# Editing a minibinder against a bacterial molybdopterin oxidoreductase

A tyrosine on one strand of the target, a bacterial molybdopterin oxidoreductase, offers a binder two kinds of contact: a ring to lean on and a backbone to hydrogen-bond with. All structures and binding effects here are model predictions, not experimental results.

Target sequence: METPRFIQGVYSFEGQGLEQPVPLRPAVGYTVPRDKRAQLIYLRAGNSTSELIYLLLKRDGHPMRYFPIGAKAAIHVPLVIVEDIHPESVIELCVGAPEGARGLATIDIGLAEI

Starting binder, 69 residues: SRERLRRIFRELLEFARSLGGSKKARNAERMLRIVLKHPEQFDEESLAQVAKELREMLFEEARKQIFSQ

That tyrosine is Tyr66. The binder's second helix lies across it and the target's Leu18, Glu19 and Tyr54. The following loop pairs with the Tyr66 backbone, and the third helix covers the target's Pro68 and Leu52. Edits are always to the binder, and each mutant is made from and compared with the parent, the best design so far.

## Ile34 to Val, Phe42 to Gln, Leu54 to Phe

Ile34, in helix 2, sits among the target's Leu18, Glu19, Tyr54 and Tyr66. The loop's Phe42 touches target Tyr66 and Pro68, and Leu54 in helix 3 meets target Leu52. Together the edits are predicted to be severely damaging. The model cannot place the mutant reliably, so contacts offer no explanation.

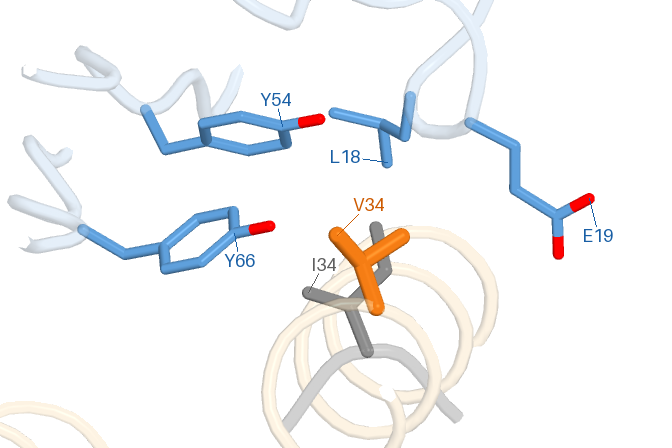
Ile34 to Val, with the old side chain gray, the new one orange, and target Leu18, Glu19, Tyr54 and Tyr66 blue. The close-ups each come from a single predicted structure, whose polar contacts are dashed; the discussion ignores those that don't recur across predictions.

## Glu53 to Arg

Glu53, in helix 3, only grazes the target's Gly70. With arginine there, the design is less likely to bind, by the model. Arg53 merely brushes target Ala71, although binder Met31 gains target Leu52 and binder Asp43 forms a salt bridge with target Arg65. These contacts do not account for the decline.

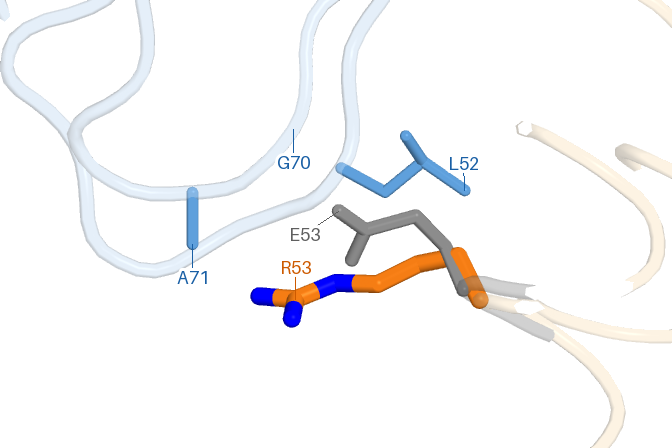
Glu53 to Arg beside target Leu52, Gly70 and Ala71.

## Lys23 to His, Arg33 to Lys, Ser46 to Tyr

In helix 2, Lys23 skims the target's Glu99 and Arg33 forms a salt bridge with its Glu19. Ser46, in helix 3, rests on target Pro68. The model finds this mutant far less likely to bind. His23 hydrogen-bonds to target Glu51, Lys33 has no lasting contact, and Tyr46 lies against target His76 and Val77, bonding to the His76 backbone. The lost Glu19 bridge or the bulk at position 46 may be responsible.

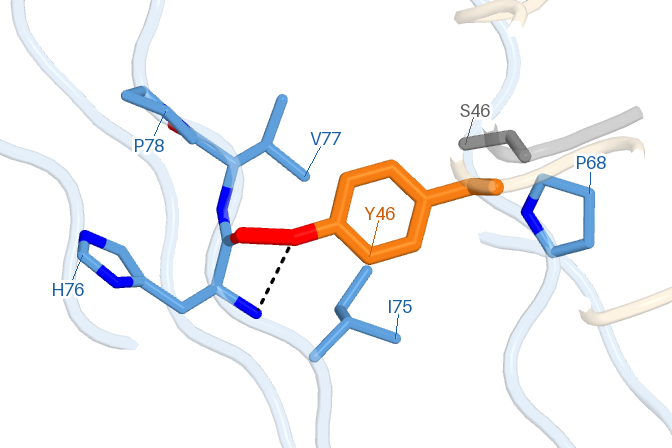
Ser46 to Tyr with target Pro68, His76 and Val77.

## Asn27 to Leu, His38 to Ala, Ser46 to Met

Asn27, in helix 2, touches the target's Leu18 and Pro98, the loop's His38 leans on its Tyr66, and Ser46 meets its Pro68. The combination is predicted to be highly damaging. Met46 spreads over target Phe67, Pro68, Ile75 and Val77, and binder Arg30 gains a salt bridge with target Glu19. However, Ala38 lets go of Tyr66, and both Leu27 and Arg30 lose Leu18. The new contacts probably cannot replace the old.

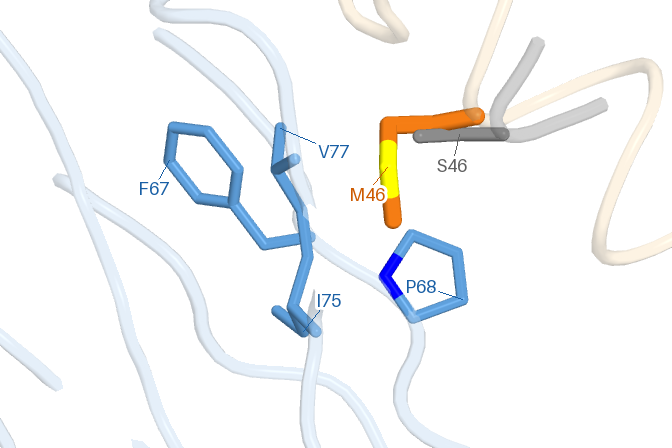
Ser46 to Met against target Phe67, Pro68, Ile75 and Val77.

## Met31 to Leu

Met31 extends from helix 2 onto the target's Leu18 and Tyr54. Leucine is predicted to be damaging. It gives up both partners for target Leu52, which suggests that a branched side chain follows this surface less well than flexible methionine.

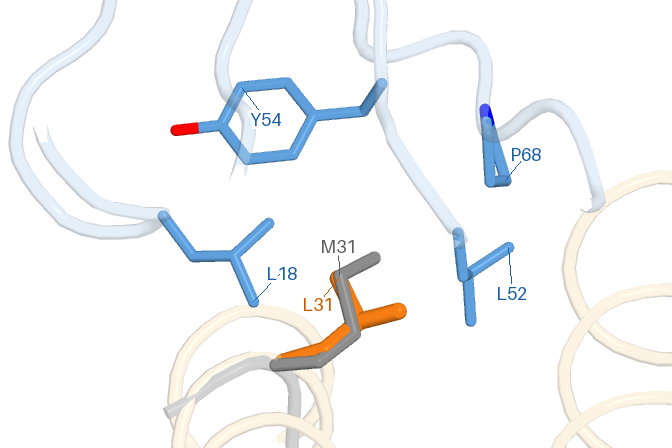
Met31 to Leu among target Leu18, Leu52, Tyr54 and Pro68.

## Ile34 to Lys

Ile34 lies between the target's Leu18, Tyr54 and Tyr66, with Glu19 alongside. By the model, the lysine mutant is much less likely to bind. Lys34 keeps both tyrosines and forms a salt bridge with Glu19, but binder Arg33 loses its own, and binder Asn27 and Arg30 leave Leu18. New contacts appear elsewhere with target Ser50, Leu52 and Ile53. A charge in this largely nonpolar spot seems to shift the helix.

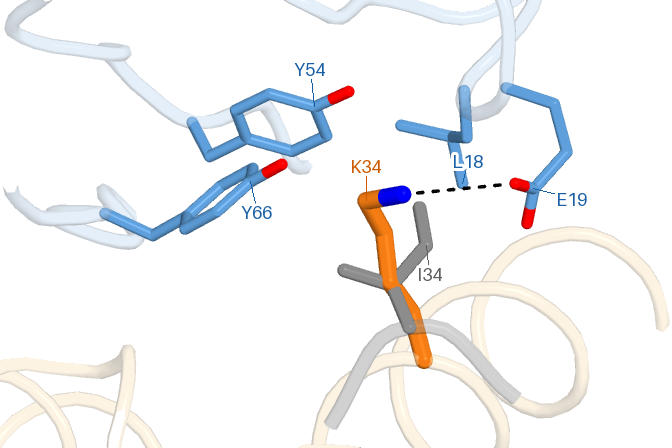
Ile34 to Lys with target Leu18, Glu19, Tyr54 and Tyr66.

## Gln41 to Leu

The loop's Gln41 touches the target's Pro63, Met64 and Tyr66. It hydrogen-bonds to the Pro63 backbone, and its own backbone pairs with that of Tyr66. The edit is predicted to be advantageous, and this mutant becomes the parent. Leu41 loses the bond to Pro63 but keeps the backbone pairing and still lies against Pro63 and Tyr66. Those two rings probably suit a hydrocarbon better than an amide, which is costly to remove from water.

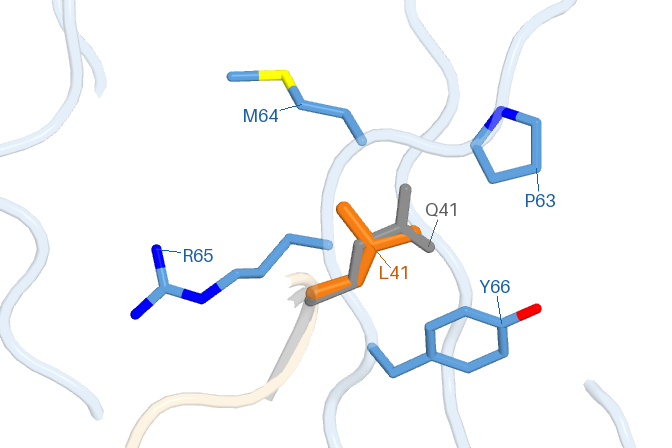
Gln41 to Leu along target Pro63, Met64, Arg65 and Tyr66.

## Ile34 to Phe

In the new parent, Ile34 contacts the target's Leu18, Tyr54 and Tyr66. Phenylalanine makes binding far less likely, by the model, and no dependable arrangement of the complex emerges. Hydrophobicity alone appears insufficient here, perhaps because the ring is too large for the space.

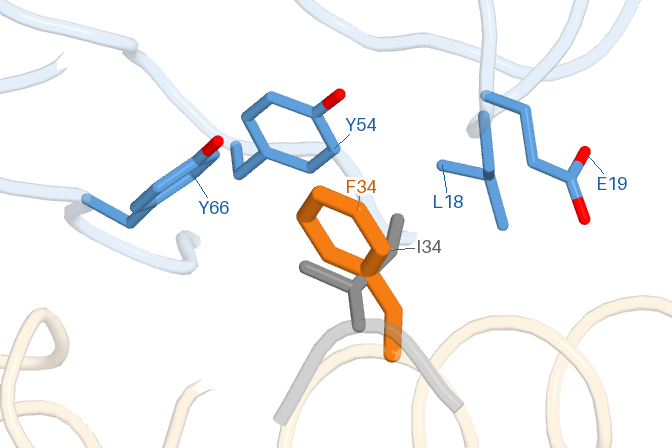
Ile34 to Phe near target Leu18, Glu19, Tyr54 and Tyr66.

## Arg33 to Ser, Ile34 to Glu, Phe42 to Leu

Arg33 pairs with the target's Glu19, Ile34 sits against its Leu18 and both tyrosines, and Phe42 spans its Tyr66 and Pro68. These edits are predicted to be very damaging. Leu42 keeps the same partners, but Ser33 loses the salt bridge and Glu34 touches only Glu19 and Tyr54. Binder Met31 also slips off Tyr54. Placing an acid beside Glu19 while removing its positive partner is a plausible cause, though no edit is isolated.

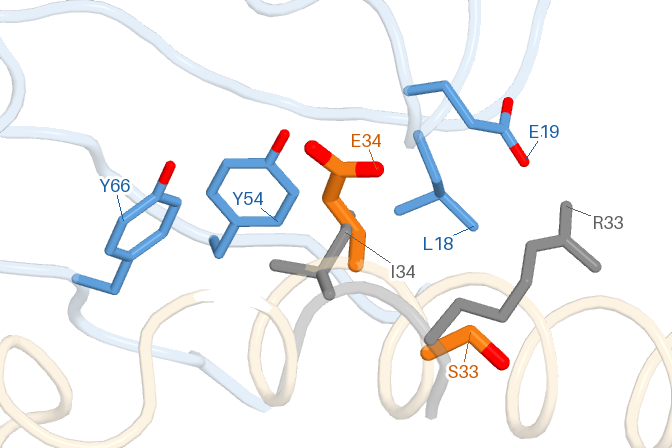
Ile34 to Glu and Arg33 to Ser with target Leu18, Glu19, Tyr54 and Tyr66.

## Asn27 to Phe, Arg30 to Lys, Ile34 to Trp

All three helix 2 residues touch the target's Leu18. Asn27 also reaches its Pro98, Arg30 its Glu19, and Ile34 its Tyr54 and Tyr66. The mutant is far less likely to bind, by the model, and its position on the target is uncertain. Large rings may crowd this helix face, but there are no contacts to confirm it.

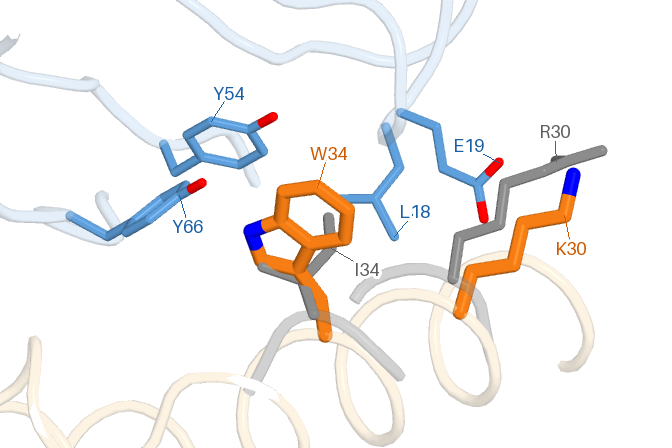
Ile34 to Trp and Arg30 to Lys facing target Leu18, Glu19, Tyr54 and Tyr66.

## Met31 to Ile

Met31 rests on the target's Leu18 and Tyr54. The change to isoleucine is predicted to be damaging. Ile31 keeps both and adds target Leu52, yet the neighboring binder residue Ile34 loses Leu18. As with leucine, branching may disturb a fit that methionine can bend into.

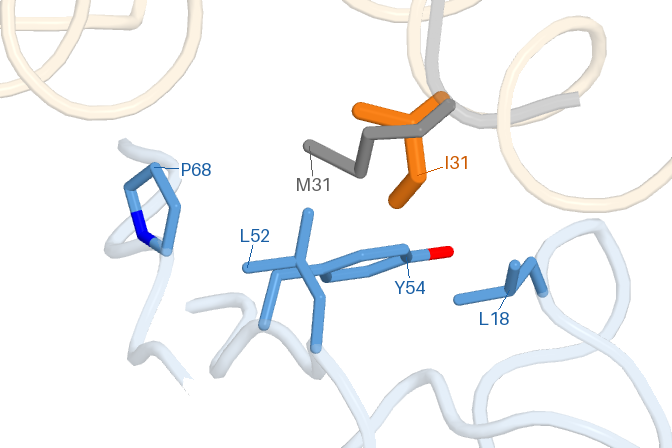
Met31 to Ile among target Leu18, Leu52, Tyr54 and Pro68.

## Lys23 to Arg, Asp43 to Glu, Val50 to Leu

Lys23 hardly reaches the target's Glu99, the loop's Asp43 only brushes its Arg65 and Val77, and Val50 in helix 3 sits on its Pro68. The model finds this mutant more likely to bind, and all three edits join Leu41 in the parent.

Arg23 forms a salt bridge with target Glu51 and hydrogen-bonds to the Glu99 backbone. Glu43 bridges to Arg65 and lies against target Val77 and Leu79, while Leu50 covers target Leu52 as well as Pro68. Each edit keeps its chemistry and adds reach, which probably closes small gaps, but none can be credited alone.

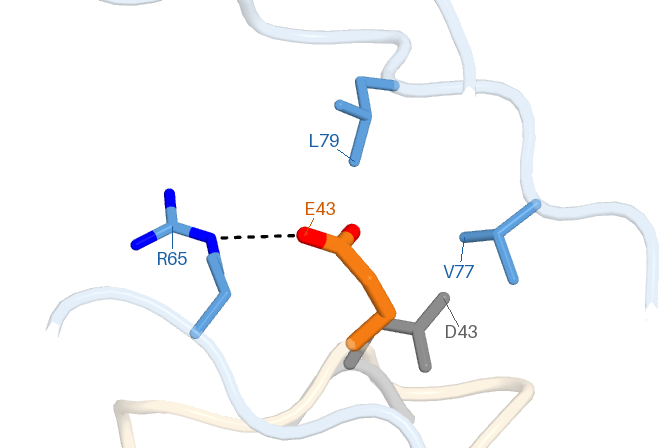
Asp43 to Glu with target Arg65, Val77 and Leu79.

## His38 to Phe

His38 leans from the loop onto the target's Tyr66. Phenylalanine is predicted to be tolerated, with no clear gain, so the parent keeps histidine. Phe38 makes the same contact, suggesting that either flat ring serves.

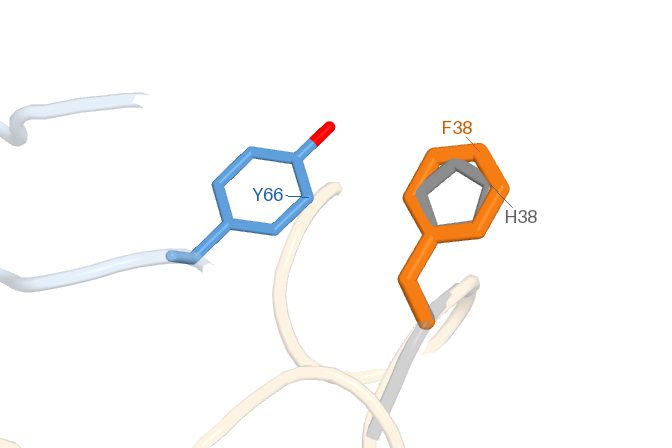
His38 to Phe beside target Tyr66.

## Ala48 to Val

Ala48, in helix 3, has no persistent contact with the target. By the model, the mutant is about as likely to bind as the parent, and it is not carried forward. Val48 also stays clear of the target, which likely explains the indifference.

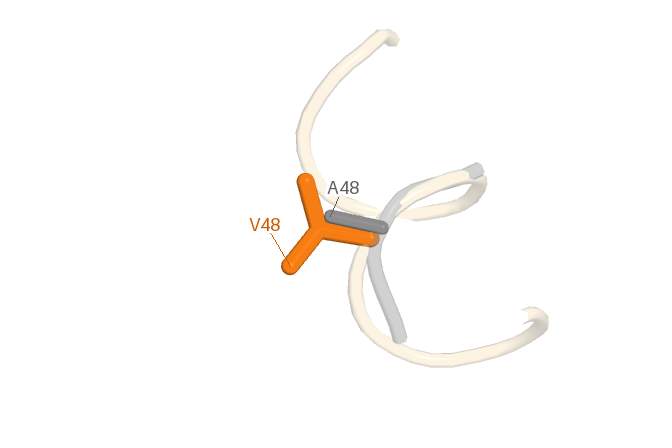
Ala48 to Val, with no target residue near enough to draw.

## Arg26 to Lys

Arg26 is in helix 2 and has no regular partner on the target. The edit is predicted to be neutral, and the parent is unchanged. Lys26 finds no partner either and keeps the positive charge, so the interface presumably changes little.

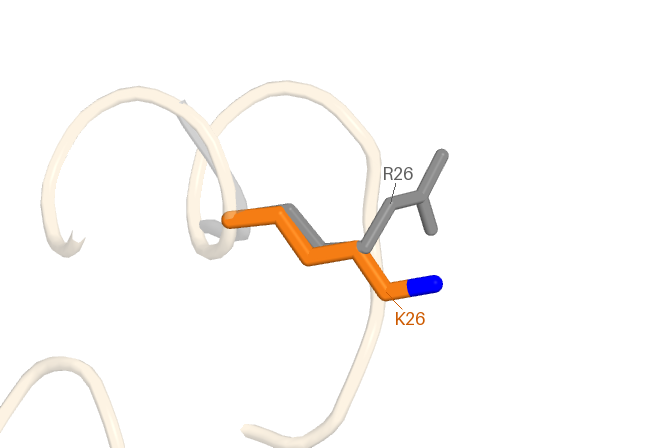
Arg26 to Lys, too far from the target for any of its residues to appear.

## Arg23 to His

Arg23 holds the target's Glu51 by a salt bridge and its Glu99 backbone by a hydrogen bond. Histidine is predicted to be tolerated without advantage, so arginine stays. His23 rests against Glu51 and hydrogen-bonds to it, apparently an adequate substitute. This hints that His23 is not the main problem in the earlier mutant with Lys33 and Tyr46, although the parents differ.

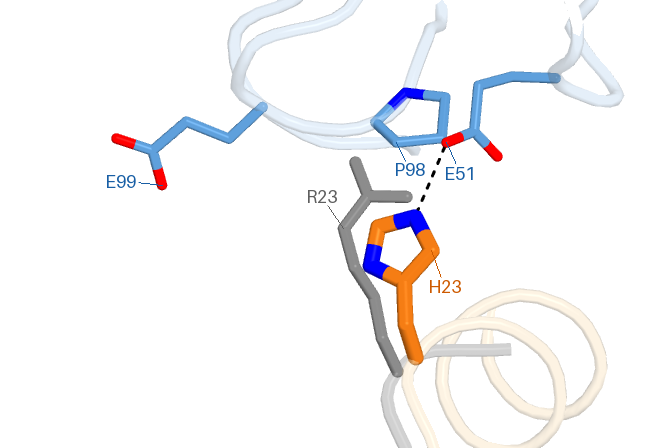
Arg23 to His near target Glu51, Pro98 and Glu99.

## Glu53 to Trp

Glu53 makes only glancing contact with the target's Leu52 and Gly70. Tryptophan is predicted to be advantageous and enters the parent. Its ring lies across target Pro68, Ile69 and Gly70, and binder Met57 now meets Leu52. Glycine leaves the backbone exposed, and a broad ring probably covers this patch better than charged, flexible glutamate or arginine.

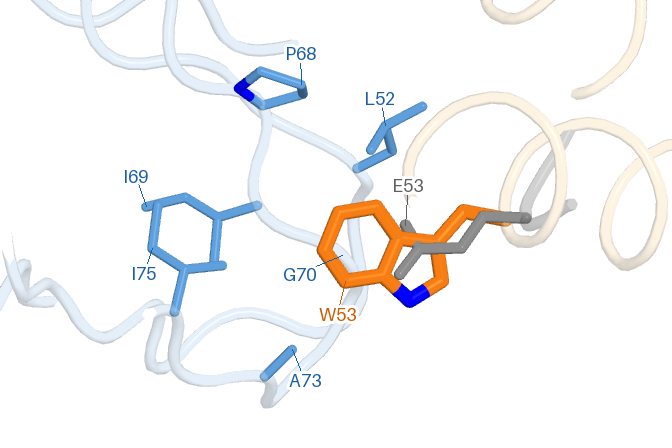
Glu53 to Trp with target Leu52, Pro68, Ile69 and Gly70.

## Phe42 to His, Leu50 to Arg, Trp53 to Phe

These three residues surround the target's Pro68, with Phe42 also touching its Tyr66, Leu50 its Leu52, and Trp53 its Ile69 and Gly70. The set is predicted to be severely damaging and is not kept. The model settles on no trustworthy complex. Burying the Arg50 charge on a nonpolar patch is a likely cost, but the other edits may contribute.

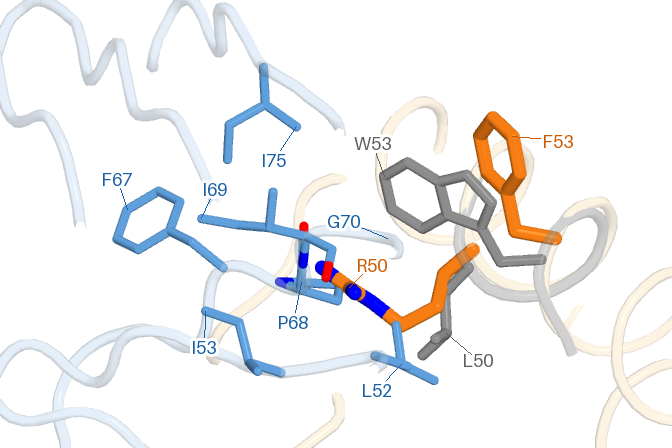
Trp53 to Phe and Leu50 to Arg, laid onto the parent's pose, with target Leu52, Pro68, Ile69 and Gly70.

## The accumulated edits

The best design overall carries Lys23 to Arg, Gln41 to Leu, Asp43 to Glu, Val50 to Leu and Glu53 to Trp. By the model, it is far more likely to bind than the starting design, and its interface is predicted with confidence.

Final sequence: SRERLRRIFRELLEFARSLGGSRKARNAERMLRIVLKHPELFEEESLAQLAKWLREMLFEEARKQIFSQ

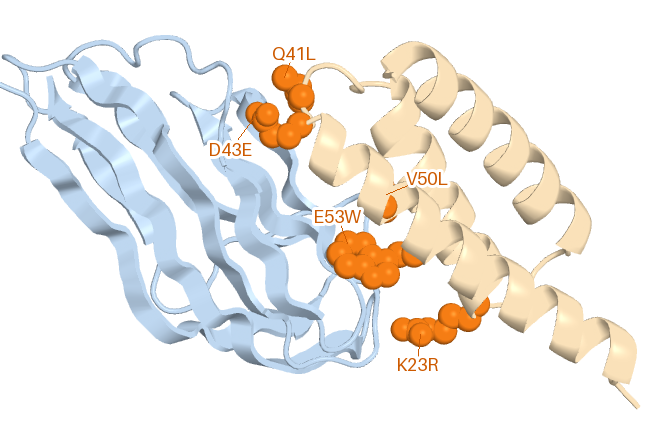
The whole final complex, with the target pale blue, the binder pale orange, and side chains that differ from the start as orange spheres.

## What this target wants from a binder

The predictions favor a closely fitted nonpolar center over the target's Leu18, Leu52, Tyr54, Tyr66 and Pro68. On binder helix 2, that means flexible methionine at 31 and isoleucine at 34. In the loop, they favor leucine at 41 with its backbone paired to Tyr66, and accept histidine or phenylalanine at 38. Around Pro68, the preferred design has Phe42, Leu50 and the broad ring of Trp53, though only position 53 is tested alone.

At the rim, the favored design uses long charged side chains: Arg23 for target Glu51, Arg33 for target Glu19, and Glu43 for target Arg65. Their separate contributions are unresolved, and histidine does about as well at 23. Conservative edits away from the interface, at 26 and 48, bring no predicted gain.

The predictions argue against a charge or a large ring at 34, branching at 31 and arginine at 53. Bulk at 46, polar residues at 42 and a charge at 50 also look unfavorable, with less certainty because they appear only alongside other edits.